Side-chain requirements of a minibinder directed at an actinomycete DinB superfamily protein

The target was a DinB superfamily protein from Actinomycetes, possibly a single domain of it, with the sequence: MADLFELRMGLYGAEAATEELTDKARSLLDEHSRRAPIVRAWALSSIPGDQPTEPGSEEELTVSELYEELPEQWRLEHPGAEPGDRRVIELRIGVYGDGLRELLDELSRLACPEPEHSSACPVPWSTNFTLPFDDHYRAYLEAHYGHLRRIMDT

The starting design was a helical minibinder of 68 residues: GKPLTYKEALEEMEEALKEGKLNQETLHDILKRIAIENKDLYEFFVRAKGRNIEEKLEYLKKEYEKQQ

Co-folded model of the target and the binder:
Amino acid sequence: MADLFELRMGLYGAEAATEELTDKARSLLDEHSRRAPIVRAWALSSIPGDQPTEPGSEEELTVSELYEELPEQWRLEHPGAEPGDRRVIELRIGVYGDGLRELLDELSRLACPEPEHSSACPVPWSTNFTLPFDDHYRAYLEAHYGHLRRIMDT
Amino acid sequence: GKPLTYKEALEEMEEALKEGKLNQETLHDILKRIAIENKDLYEFFVRAKGRNIEEKLEYLKKEYEKQQ
């Protein structure tokens, strides 16, 4: 049964690398919405690291603070290296449809094609998701992605 | 609130996963409540590279079993 869900992907990388992954994520979603009608509509946004992750908390947690393990992973794998222009961002992908597990797996492979994780990931990443499991998450998904239910198929 | 042991943190993560509520925010909240004496849970979390959130939980569970 089609419903709303959100995929999130934290990334730590240089601007060019994160932009490339963002573009690949858009292409993946576009392919799924055209080829397999399981994904009926989607929307992708990128949240900078210095932005709050959720409004309404006292001293709002920033995206960078939420994903603080990613820069630490990079430093462990590149001892002594300077980070340059690396930054944390979070991709937020709203979906109306189905196929959460397939999309989650495919997003993960975009960032790290080698599933064994035997070498350093050039762009440290973490994926997670939000389902409409309770009234709080349902309200969040409807507020941000409810418009996706009204997009006509082409 | 109250500090969590490693085992208690894993139990909260597992319950959140079963309820469909294990996301980066809930994980971060649990990790921040870990007692100071259990800092190695955070170190293992950092080392759980290249994993989605469910795979990270499985990795942390395996590392816990090694410590027992």

The site on the target comprised an acidic helix bearing Glu68, Glu69, Glu72 and Glu77, a hydrophobic patch around Leu66, a strand running from Trp125 to Phe129, and neighbouring loops. All structures and changes in binding were computed, not measured. Each design was compared with the reference, the best design up to that point, and substitutions were carried forward only where stated.

The first design, V46E+G50Q, altered binder helix 3 and the following loop. Val46 had rested against target Glu72 and Gln73, hydrogen bonding to the latter through its backbone, while Gly50 had grazed target Cys121 and Trp125. Upon these substitutions, the complex was predicted to form far less readily. No reliable binding arrangement emerged. Charge repulsion near the acidic helix and crowding at position 50 were both plausible causes.

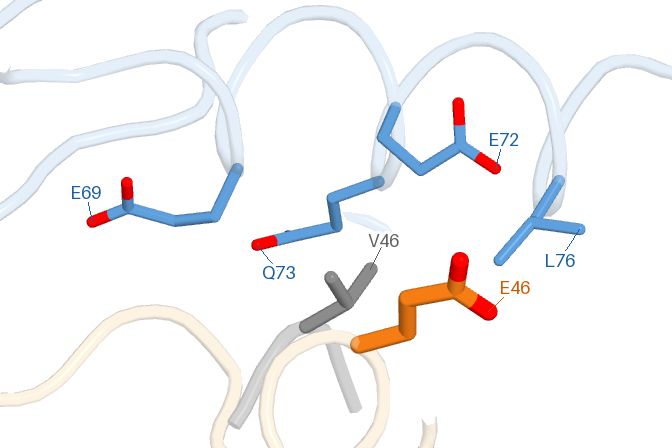
V46E beside target Glu69, Glu72, Gln73 and Leu76, with the old side chain in gray, the new one in orange and target residues in blue. The close-ups each come from a single predicted structure, whose polar contacts are dashed; the text goes by what most predictions agree on, which may be fewer bonds.

In E25T+Y42F, Glu25 of binder helix 2 had lain against target Leu66, near the like charge of target Glu54, and Tyr42 of helix 3 had hydrogen bonded to target Glu72. The computed change in binding was a decrease. Both new residues made only marginal contact, so the lost packing and hydrogen bond may have outweighed any relief of repulsion.

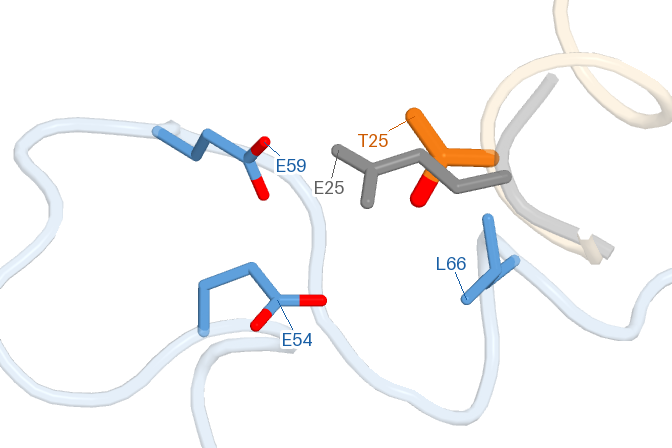
E25T with target Glu54, Glu59 and Leu66.

T26I+F45L replaced Thr26 in helix 2, which had no persistent target contact, and Phe45 in helix 3, which leaned on target Glu69. The prediction called this design about equal to the reference. Neither new residue held a contact, suggesting that the phenyl ring had contributed little.

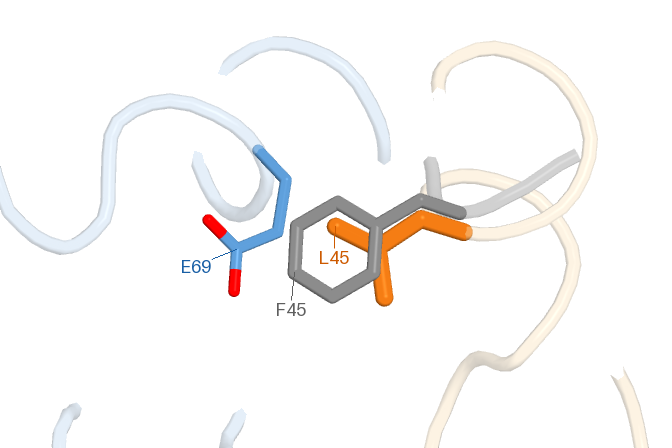
F45L with target Glu69.

K49R changed a binder loop lysine that formed a salt bridge with target Glu77 and a hydrogen bond to the backbone of target Ser119. The net prediction was poorer binding. Arginine kept both interactions and also reached target Ser118 and Ala120, while further contacts appeared elsewhere. The contacts therefore did not explain the result.

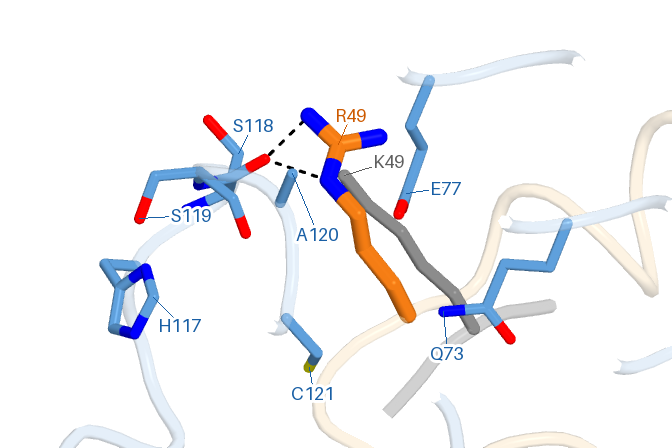
K49R with target Gln73, Glu77 and the segment from His117 to Cys121.

Q24L+H28Y altered helix 2. Gln24 had hydrogen bonded to target Leu66, Glu69, Ser126 and Asn128, and His28 had lain over target Leu61 and Leu66 while bonding to the Glu65 backbone. According to the model, the pair likely diminished binding. The binder docked differently, with Leu24 against target Phe5 and Asp98, and Tyr28 against target Met1, Pro132 and Phe133. Leucine could not reproduce the side-chain hydrogen bonds of glutamine, which may have released the original arrangement, although neither substitution was examined alone.

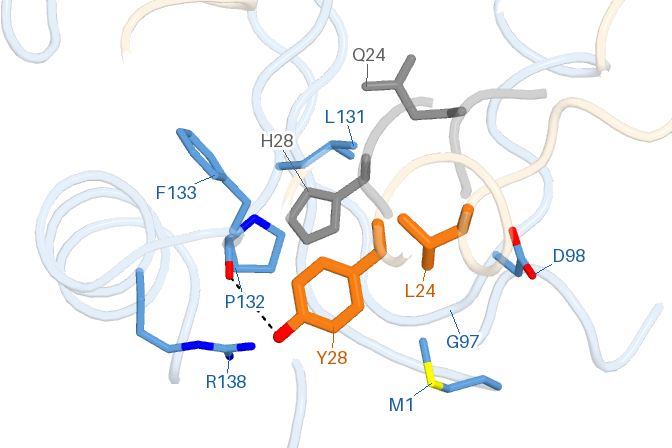
Q24L+H28Y, with the old binder laid onto the new pose, near target Met1, Asp98, Pro132 and Phe133.

F45Y added a hydroxyl to the helix 3 ring that rested on target Glu69. With this substitution, the complex was predicted to form more readily, and the design became the reference. Tyr45 preserved the packing and gained a hydrogen bond to Glu69, probably because the ring placed its donor within reach of the carboxylate. Binder Lys49 and Arg51 also gained contacts with target Gln73 and His117, respectively.

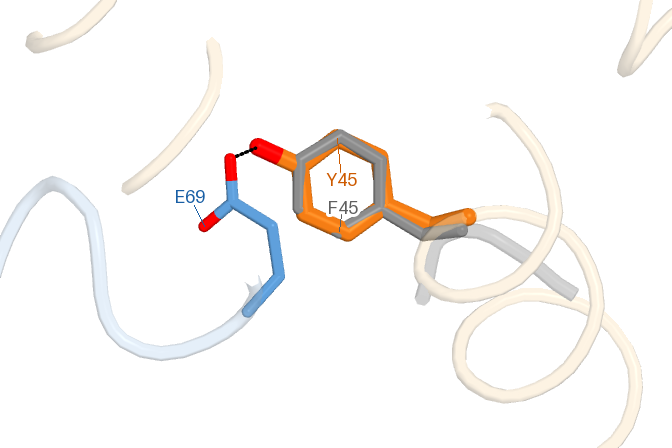
F45Y with target Glu69.

I53V+L57F lay in helix 4. Ile53 had paired its backbone with that of target Thr127 and touched target Asn128 and Phe129, whereas Leu57 had no lasting contact. Computed binding increased, and both substitutions were carried forward. Val53 kept the backbone pairing and the Asn128 contact, Phe57 stayed off the target, and binder Lys32 regained a salt bridge with target Glu68. The helix may have settled more favourably, but neither substitution could be credited separately.

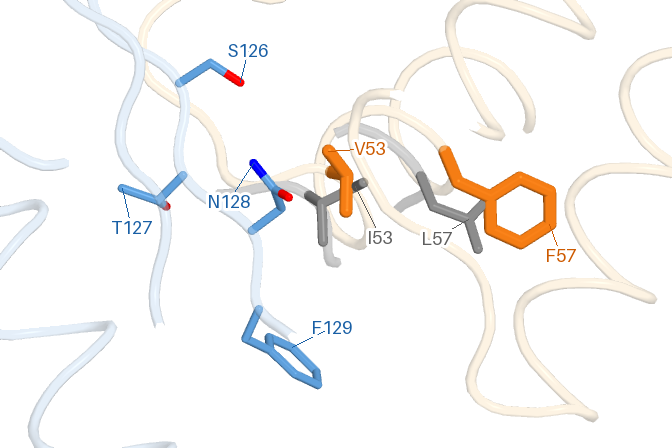
I53V+L57F with the target strand from Ser126 to Phe129.

H28F+D40E replaced His28, which covered target Leu61 and Leu66, and Asp40 of helix 3, which lay outside the interface. The modelled verdict was no appreciable difference. Phe28 covered the same leucines and Glu40 remained unengaged, suggesting that either ring could serve this hydrophobic patch.

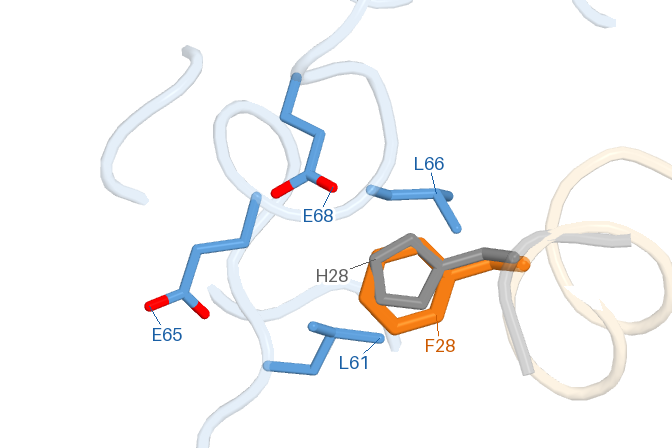
H28F with target Leu61, Glu65, Leu66 and Glu68.

E25M+K56M removed the charges of Glu25, beside target Leu66 and Glu54, and of Lys56 in helix 4, which formed a salt bridge with target Glu69 and a hydrogen bond with target Ser126. On balance, predicted binding was far poorer. Met25 lay against target Thr53 and Leu66, but Met56 made no stable contact, and binder Lys21 lost its salt bridge with target Asp134. Loss of the Lys56 amino group seemed the likelier cause, though it was not isolated.

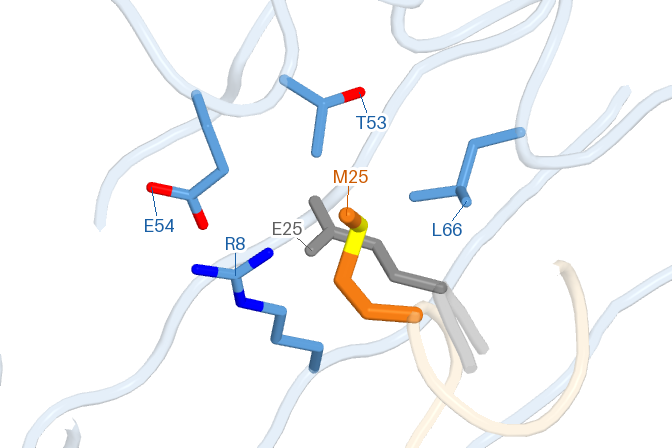
E25M with target Arg8, Thr53, Glu54 and Leu66.

L31V shortened a helix 2 residue that had no sustained contact with the target. The model indicated that this likely enhanced binding, and the design became the reference. Val31 also stayed out of the interface, but binder His28 recovered its hydrogen bond to the backbone of target Glu65. The effect was presumably indirect, perhaps arising from packing within the binder.

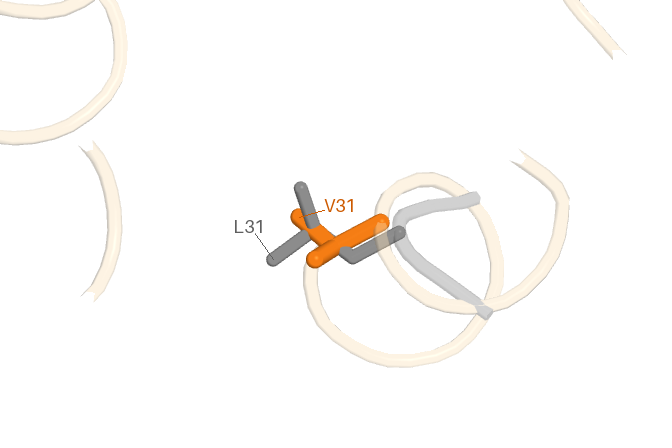
L31V, with no target residue close enough to be drawn.

G50V placed a branched side chain on the loop glycine, which had only brushed target His117 and Trp125. Upon this change, the modelled complex formed far less readily. Val50 contacted target His117, Cys121 and Trp125 and made a backbone hydrogen bond to His117, while binder Lys49 lost its own. As with the earlier glutamine, the loop may have needed the small size or backbone freedom of glycine.

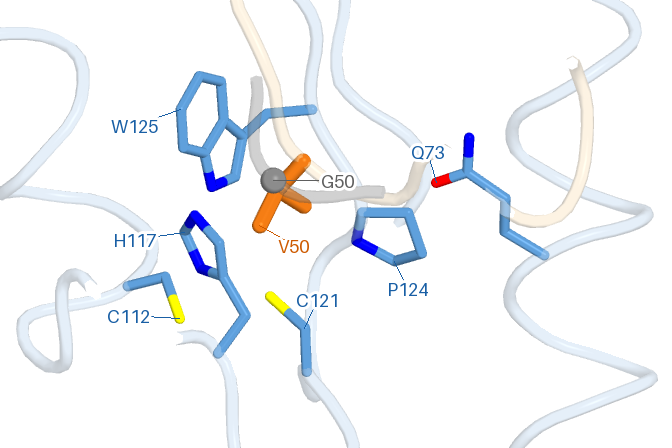
G50V with target His117, Cys121, Pro124 and Trp125.

K49N shortened the loop lysine, which in this reference lay along target Gln73 and His117 and paired with target Glu77. The predicted change in binding was a decrease. Asn49 hydrogen bonded to Gln73 but lost the salt bridge and the His117 contacts. Together with the arginine result, this suggested that both the charge and the shape of lysine mattered.

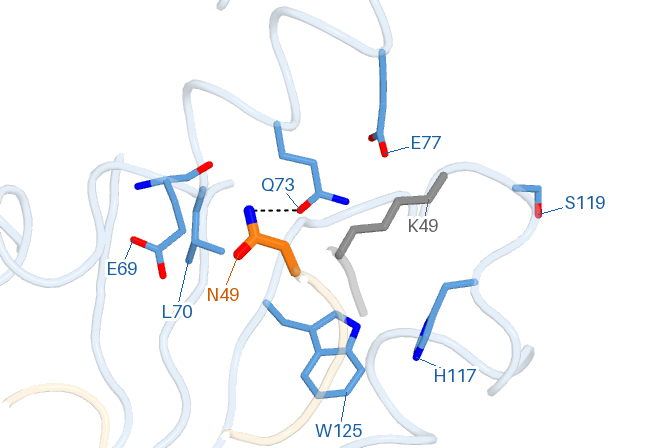
K49N with target Gln73, Glu77, His117 and Ser119.

Y45K replaced the tyrosine that packed against and hydrogen bonded to target Glu69. The prediction judged this design far worse. Lys45 formed a salt bridge with Glu69, but binder His28, Lys32 and Lys49 each lost a polar interaction. A complementary charge apparently could not stand in for a neutral ring bearing a donor.

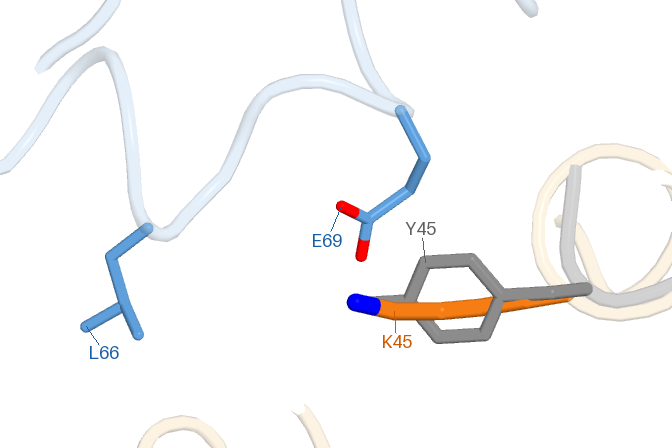
Y45K with target Leu66 and Glu69.

N23W+H28K changed the loop residue Asn23, which touched target Asn128, and His28, which engaged target Leu61, Glu65 and Leu66. The overall expectation was much poorer binding. The binder could not be placed on the target with confidence. Bulk at position 23 or a charge over the leucine patch might have been responsible.

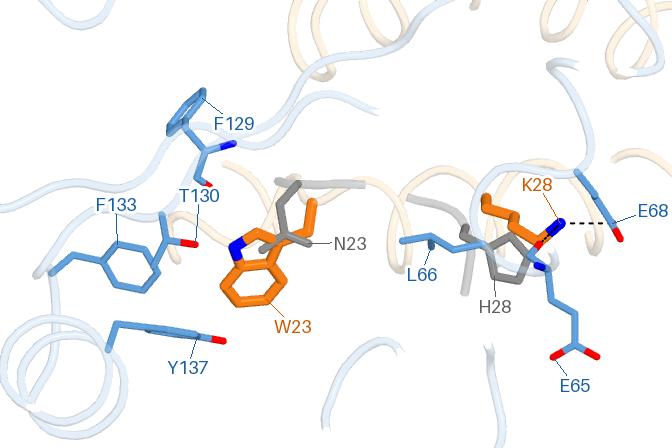
N23W+H28K with target Glu65, Leu66, Phe129 and Tyr137.

V46H altered the helix 3 valine that sat against target Glu72 and bonded through its backbone to target Gln73. By the model's account, it likely diminished binding greatly. His46 kept the backbone bond but shifted onto target Glu69, and binder Lys49 and Arg51 lost interactions with target His117. Consistent with the earlier glutamate design, the position seemed to suit a compact nonpolar residue.

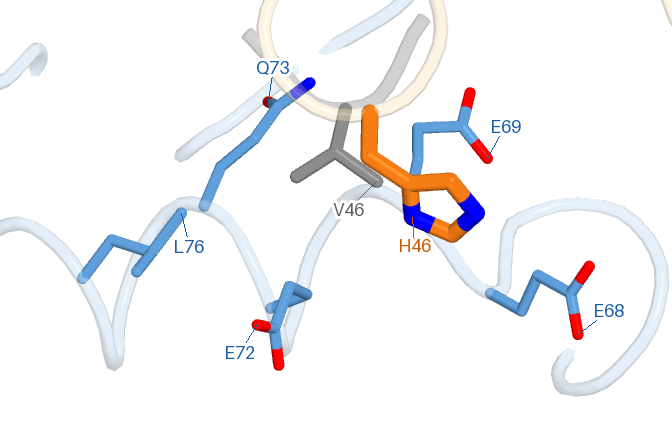
V46H with target Glu69, Glu72, Gln73 and Leu76.

N23H+E54Q replaced Asn23, next to target Asn128, and binder Glu54 of helix 4, which formed a salt bridge with target Arg101 and touched target Phe129. With these substitutions, the complex was expected to form far less readily. His23 reached target Tyr137 and the Phe129 backbone, whereas Gln54 scarcely met Arg101. The missing salt bridge was a plausible cause, although a larger residue at position 23 may also have contributed.

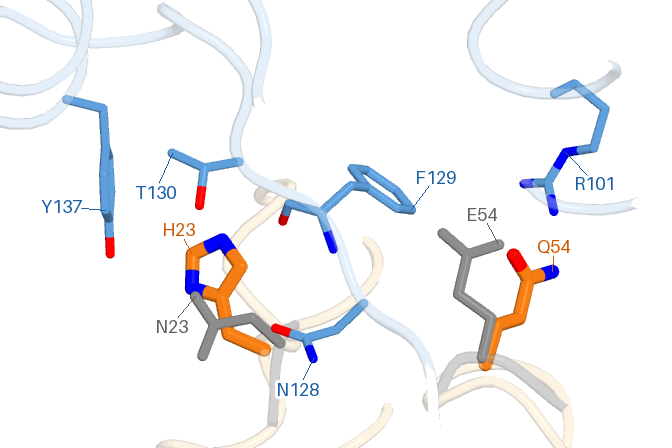
N23H+E54Q with target Arg101, Asn128, Phe129 and Tyr137.

A48H enlarged a binder loop alanine that lightly touched target Gln73. Computed binding showed a large decrease. His48 hydrogen bonded to Gln73 and rested on target Glu69, but binder His28, Lys49 and Glu54 each lost a contact. Accommodating the ring may have shifted the binder at the expense of the wider interface.

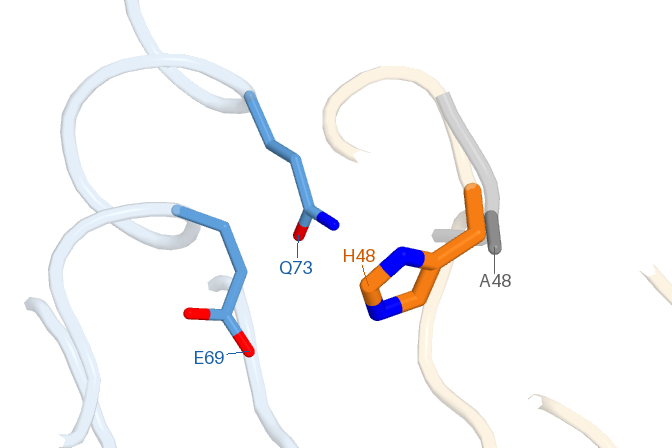
A48H with target Glu69 and Gln73.

The best design overall carried L31V+F45Y+I53V+L57F. It had a confidently modelled interface and was predicted to bind far better than the starting design. Its sequence was: GKPLTYKEALEEMEEALKEGKLNQETLHDIVKRIAIENKDLYEFYVRAKGRNVEEKFEYLKKEYEKQQ

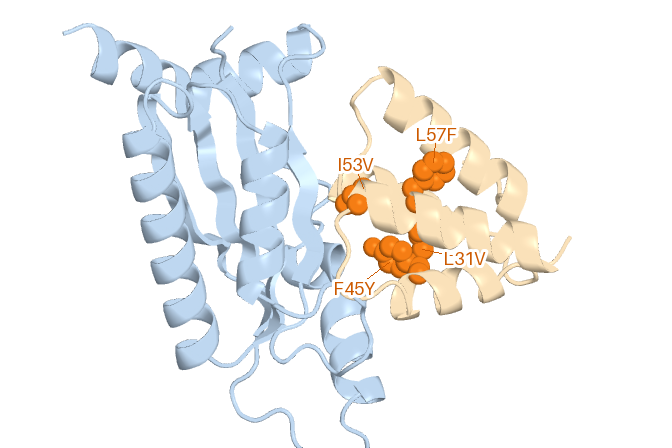
The whole final complex, with the target in pale blue, the binder in pale orange and the side chains that differ from the start as orange spheres.

Taken together, the predictions favoured a binder that surrounded target Glu69 with donors from Gln24, Tyr45 and Lys56. Salt bridges extended the interface, joining binder Lys21, Lys32, Lys49 and Glu54 to target Asp134, Glu68, Glu77 and Arg101, respectively. Histidine or phenylalanine at binder position 28 covered the leucine patch, and the backbone of Val53 paired with the target strand. Away from the interface, Val31 was favoured, as was Phe57 in combination with Val53.

The predictions also favoured keeping binder Val46, Ala48 and Gly50 small. They argued against lysine at position 45 and against arginine or asparagine at position 49. On the weaker evidence of paired substitutions, they disfavoured enlarging Asn23, making Gln24 hydrophobic, or neutralising binder Glu54 or Lys56. New local contacts generally did not improve predicted binding when established ones were lost elsewhere.